A tryptophan sits in a loop of the target, a YCII-related domain-containing protein from Streptomyces, with a phenylalanine on one side and two aspartates on the other. A helical minibinder of 75 residues is modelled against this loop and its surroundings. The structures here are computed, and every change in binding is a prediction rather than a measurement.

Target sequence: MHLLIYVFTEPRASAEEALEPFRQHENNDGNWVGEWDWWAEGGRWHGHLDGRNKAAASEVRGMETFPASPFGFLTLQGEWVAREFWDDNGSQKTADYEARYSQYLASVPDETVVTVVDIHS

Starting binder: DLFERYKNKIKELFSKKQRFEIFDKYSDDPEAAGKFVHDELVKNGLISPNDSIDEIAEVFKYKIDKYGPYMEPDN

That tryptophan is the target's Trp86. Substitutions always refer to the binder, and each variant is built on and compared with the running best, initially the starting design.

What happens with F20Y, D24Y and E72D? In the binder's second helix, Phe20 rests on target Met1, Leu3 and Phe85, and Asp24 on Met1. Glu72, in the tail, forms a salt bridge with target Arg44. Predicted binding is greatly reduced. No reliable complex emerges, so crowding near Met1 and the aspartate's shorter reach are only possible causes.

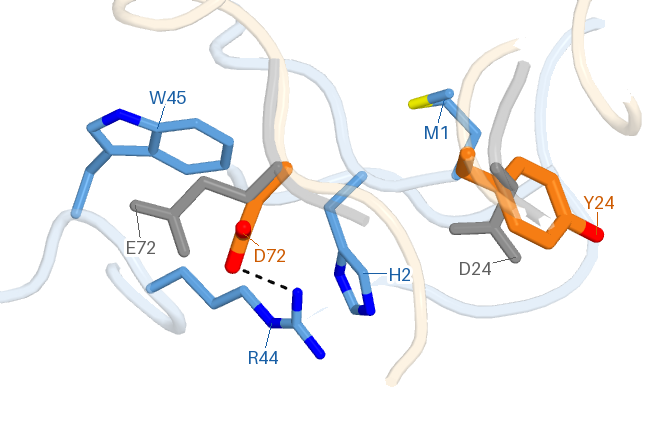
E72D and D24Y beside target Met1, His2, Arg44 and Trp45, with old side chains gray, new ones orange and target residues blue. Throughout, dashed lines are the polar contacts of just the one model drawn; the description keeps to bonds found in a majority of the models.

How do R19L and K66P fare? Binder Arg19 lies against target Trp86, while Lys66, in the fourth helix, pairs with target Asp88 and hydrogen-bonds to Gly90 and Thr94. This is a far poorer predicted binder, with no dependable placement. Proline lacks a backbone hydrogen to donate and may disrupt the helix.

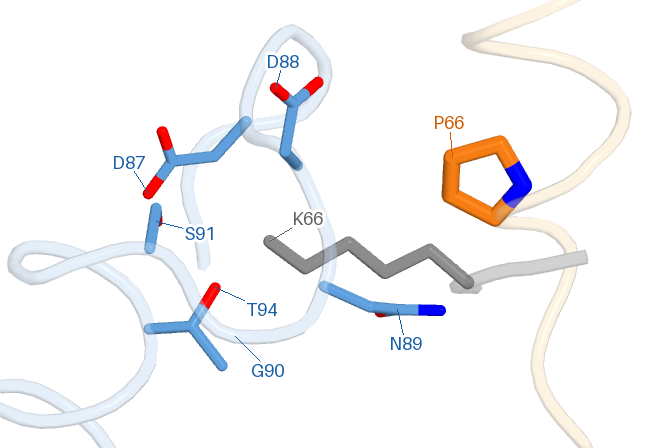
K66P near target Asp88, Gly90 and Thr94.

What if those positions take R19Y and K66L, alongside M71E? The binder's Met71 nestles among target Met1, Leu3, Phe71 and Phe85. Predicted affinity is much lower, and the binding mode is uncertain. A charge in that oily pocket is a plausible cause, though it is not tested alone.

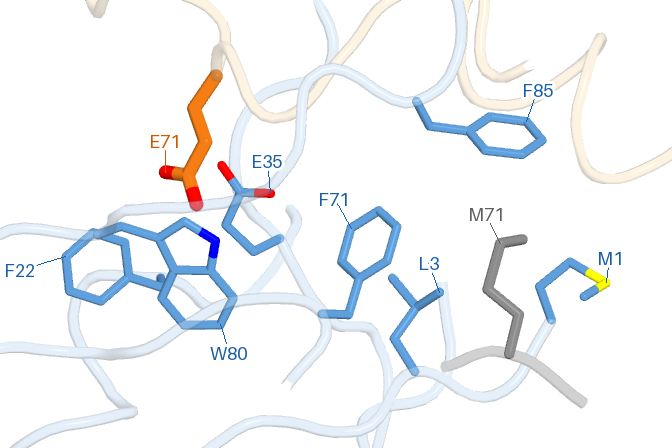
M71E, laid onto the earlier design's pose, among target Met1, Leu3, Phe71 and Phe85.

What comes of F3N, E4M and F23H? Phe3 and Glu4 in the binder's first helix meet target Asn89, and Phe23 covers target Met1 and Phe85. Predicted binding is sharply reduced. Without a trustworthy structure, one can only suspect that histidine is too polar for those neighbours.

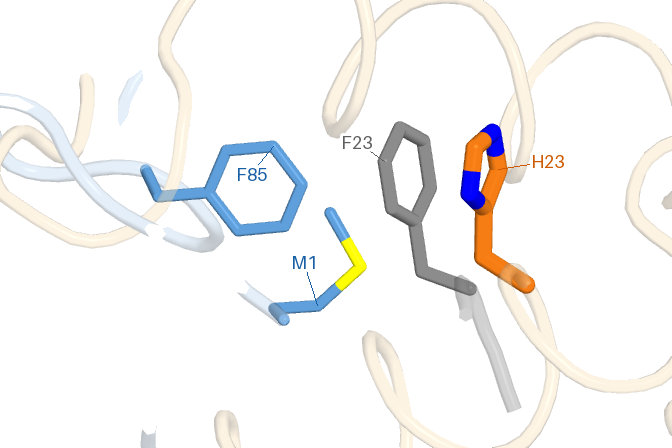
F23H, laid onto the earlier design's pose, beside target Met1 and Phe85.

Where do I10F, K11L and F20E lead? Binder Ile10 and Lys11 touch target Trp86, Lys11 also pairs with target Asp87, and Phe20 sits on the hydrophobic patch around Met1. The result is a much poorer predicted binder that finds no convincing position. Burying a glutamate and giving up a salt bridge could both contribute.

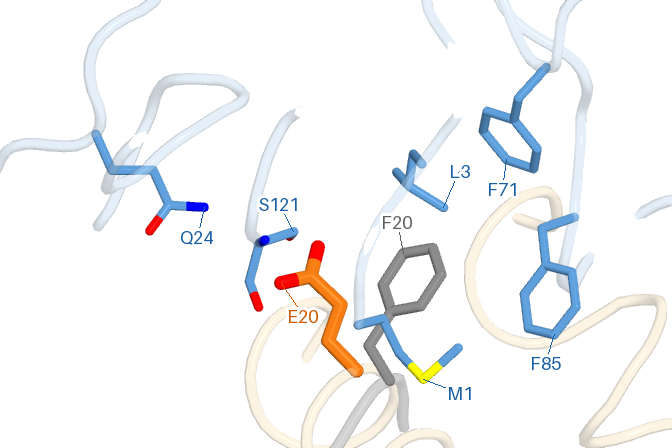
F20E, laid onto the earlier design's pose, near target Met1, Leu3 and Phe85.

How does the pair I10V and M71F compare? It alters the binder isoleucine on target Trp86 and the methionine in the oily pocket. Predicted affinity is lower. Val10 still touches Trp86, while the new phenylalanine keeps target Met1, Leu3 and Phe85 but misses the target's Phe71. A rigid ring may fit less well than a flexible chain.

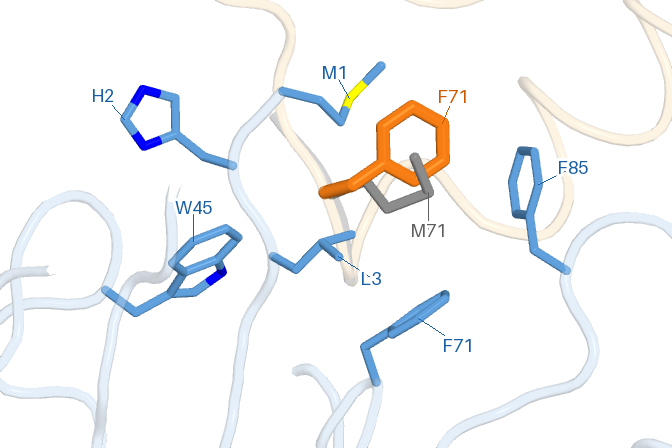
M71F among target Met1, Leu3, Phe71 and Phe85.

What does K17M do together with F20Y and E72D? Binder Lys17 hydrogen-bonds to target Gln24, while Phe20 and Glu72 meet the hydrophobic patch and Arg44 respectively. Predicted binding is greatly reduced, with no credible arrangement. F20Y and E72D have now shared this outcome twice, which casts suspicion on the pair without separating them.

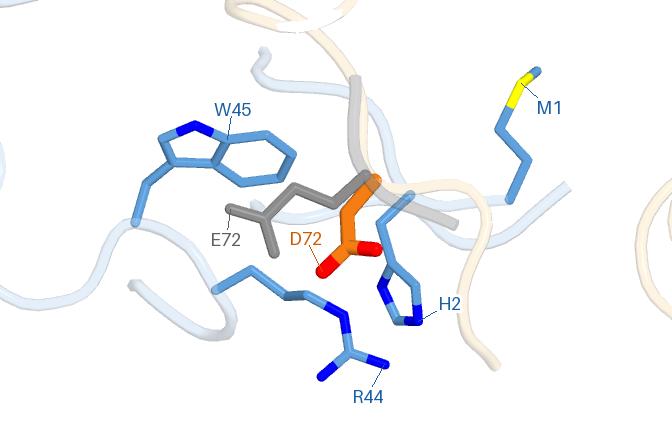
E72D beside target His2, Arg44 and Trp45.

What follows from K7Q, M71N and P73V? Binder Lys7 only grazes the target's Trp86 loop, Met71 fills the pocket, and the backbone of Pro73 bonds to target Arg44. Predicted affinity is far lower. Gln7 gains hydrogen bonds to Trp86, but Asn71 retains only Met1, and Val73 loses the Arg44 bond. The tail's weakened hold probably outweighs the gain.

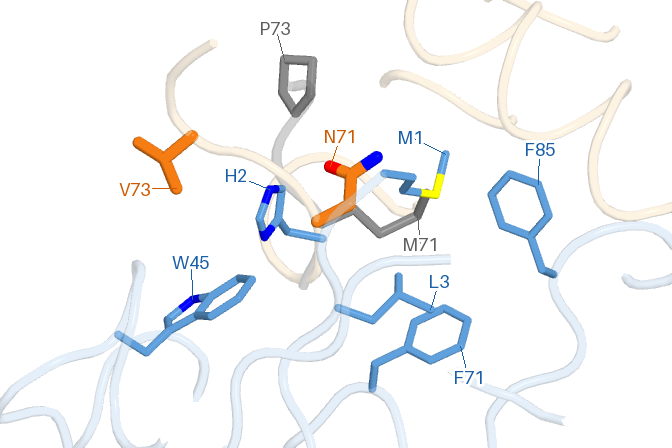
M71N and P73V near target Met1, Leu3, Trp45, Phe71 and Phe85.

What is the effect of F3H and K66T? Binder Phe3 leans on target Asn89, and Lys66 reaches target Asp88, Gly90 and Thr94. Predicted binding is essentially unchanged, so the running best stays. His3 keeps its contact, and Thr66 merely brushes Thr94. The lysine's bonds seem dispensable here, perhaps because binder Tyr62 picks up a hydrogen bond to Asp88.

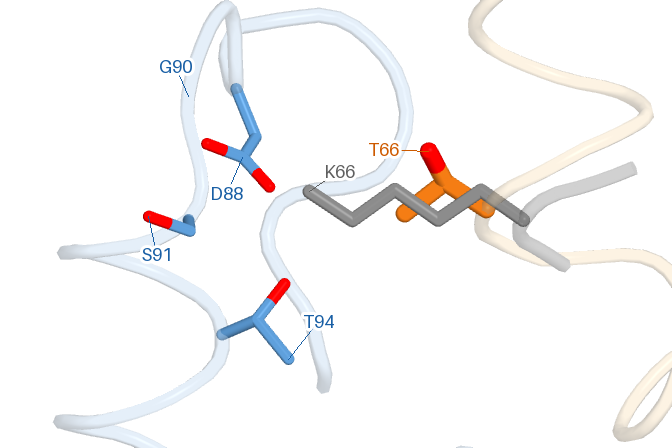
K66T near target Asp88, Gly90 and Thr94.

How does the design respond to E4I, I10V and Y70Q? Binder Glu4 bonds to target Asn89 and Ile10 touches Trp86. Tyr70 lies against target Pro67, Ser69, Phe71 and Arg83, hydrogen-bonding to that arginine. This variant is a poorer predicted binder. Ile4 loses the Asn89 bond, and Gln70 keeps a backbone bond to target Leu4 but lets go of Arg83. The missing ring may matter, although I10V also appeared in an earlier setback.

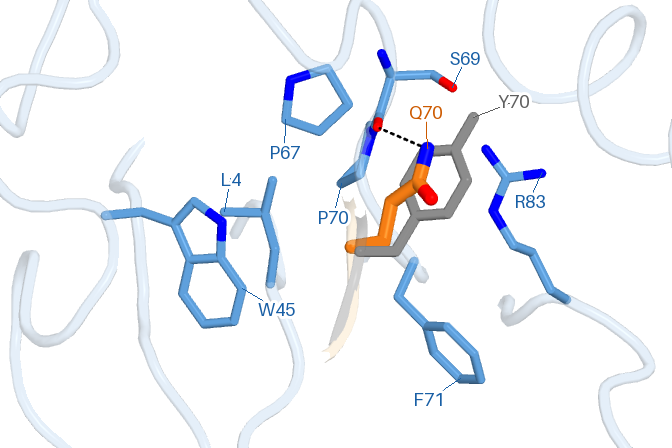
Y70Q among target Leu4, Pro67, Ser69, Phe71 and Arg83.

What about K7Q, F20L and E72Q? Binder Lys7 skims the Trp86 loop, Phe20 covers target Met1, Leu3 and Phe85, and Glu72 pairs with target Arg44. Predicted binding is improved, and all three substitutions enter the running best. Gln7 bonds to Trp86, Leu20 rests on Phe85, and Gln72 hydrogen-bonds to Arg44 while keeping the backbone pairing with target His2. Credit cannot be divided, but position 20 appears to suit a nonpolar side chain, and position 72 may need reach more than charge.

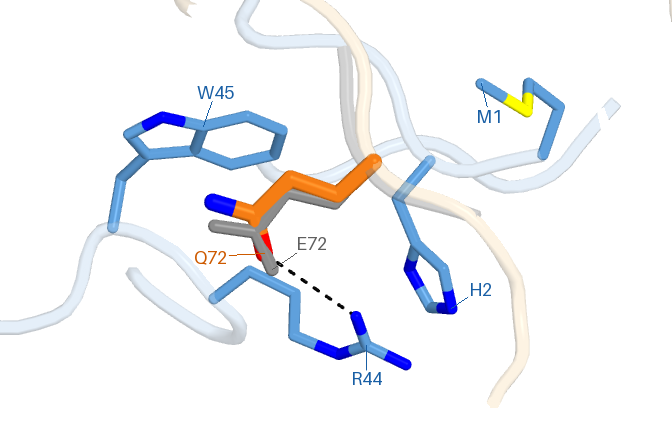
E72Q beside target His2, Arg44 and Trp45.

What do Y70K and Q72E bring? Binder Tyr70 and Gln72 hydrogen-bond to target Arg83 and Arg44 respectively. Predicted affinity is much lower. Glu72 restores the original salt bridge and Lys70 finds one with target Glu98, but the lysine also sits close to the positive Arg83. That repulsion and the loss of the ring are likely costs.

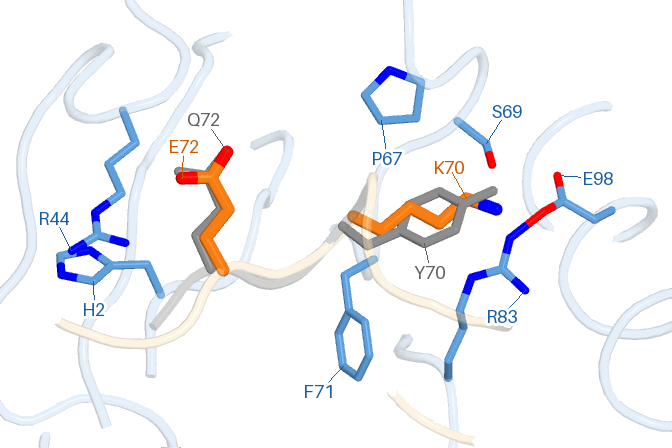
Y70K and Q72E near target Arg44, Phe71, Arg83 and Glu98.

How do R19Y, F23M and E55I play out? Binder Arg19 touches target Trp86, Phe23 touches Met1 and Phe85, and Glu55 has no lasting target contact. The variant is a better predicted binder and becomes the running best. Tyr19 spans Phe85 and Trp86, and Met23 stays on Phe85, while binder Gln7 and Ile10 stop packing on Trp86. Covering both aromatic rings may help, and R19Y's earlier setback probably owed more to its companions.

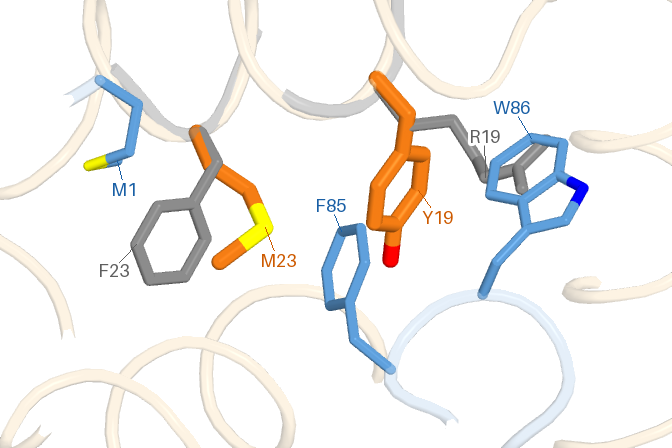
F23M and R19Y against target Met1, Phe85 and Trp86.

What changes with A32G and Y62S? Binder Ala32, in the third helix, sits away from the interface, while Tyr62 bonds to target Asp88 and rests against Gly90. Predicted affinity is higher, and both are carried forward. Neither new residue holds a target contact, but salt bridges appear from binder Lys16 to target Glu35 and from binder Lys63 to Asp88. Removing the ring may let the binder settle differently, though the contacts do not establish the cause.

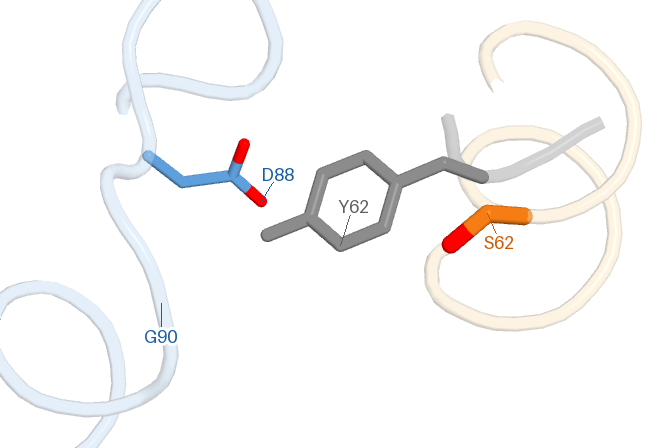
Y62S near target Asp88 and Gly90.

What results from Q7N, K11G and K16Q? Binder Gln7 now hardly meets the target, Lys11 pairs with target Asp87, and Lys16 pairs with Glu35 while lying along Phe85 and Trp86. Predicted binding is greatly reduced. Asn7 stays marginal, Gly11 loses contact, and Gln16 touches Trp86 and bonds to the backbone of target Arg83. Both salt bridges vanish, a likely cost, and glycine may also loosen the helix.

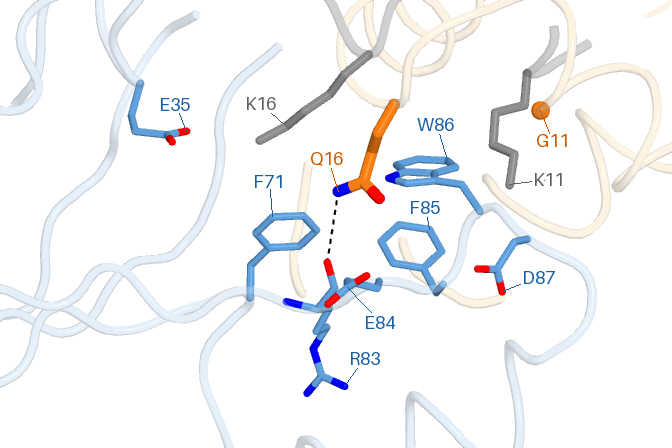
K16Q and K11G near target Glu35, Arg83, Phe85, Trp86 and Asp87.

And what of K66T, P69M and Y70P? Binder Lys66 bonds to target Asp88 and Thr94, Pro69 rests on target Phe66 and Pro67, and Tyr70 holds Leu4 and Arg83. This is a far poorer predicted binder, with no reliable docking. K66T was tolerated earlier, albeit with Tyr62 present, so suspicion falls mainly on the other two. Proline at 70 removes both the aromatic ring and a backbone hydrogen-bond donor.

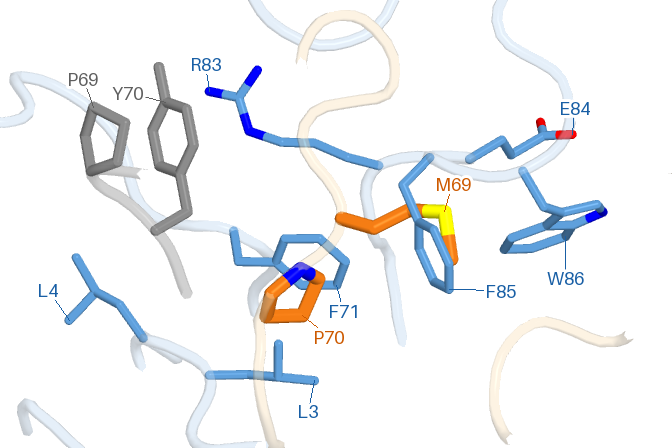
Y70P and P69M, laid onto the earlier design's pose, near target Leu4, Phe71, Arg83 and Phe85.

The best design overall carries K7Q, R19Y, F20L, F23M, A32G, E55I, Y62S and E72Q. Its predicted binding is greatly improved over the start, and its interface is modelled with confidence.

Final binder: DLFERYQNKIKELFSKKQYLEIMDKYSDDPEGAGKFVHDELVKNGLISPNDSIDIIAEVFKSKIDKYGPYMQPDN

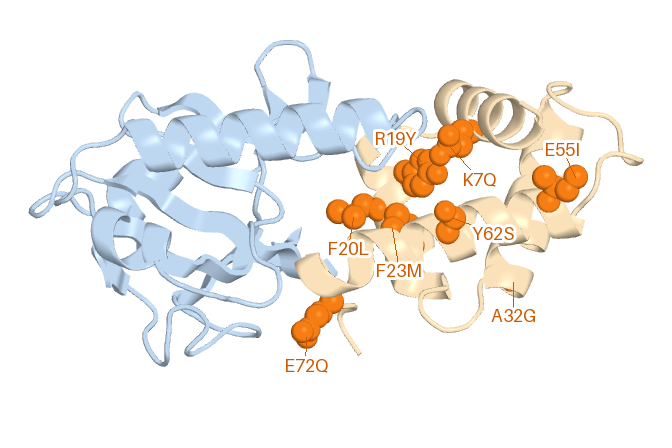
The whole final complex, with the target pale blue, the binder pale orange and side chains that differ from the start as orange spheres.

The predictions favor a binder that covers target Met1, Leu3, Phe71, Phe85 and Trp86 with hydrophobic side chains: tyrosine at 19, leucine at 20, and methionines at 23 and 71. They favor tyrosine at 70 against target Arg83, glutamine at 72 reaching Arg44, and a tail whose backbone pairs with target Leu4 and His2. Around this core, binder lysines at 11, 16 and 63 meet target Asp87, Glu35 and Asp88.

They disfavor polar or charged groups in the hydrophobic patch, a positive charge beside Arg83, a shortened side chain at 72, new prolines in the fourth helix, and the loss of lysines 11 and 16. Since every variant combines substitutions, each of these preferences remains an inference.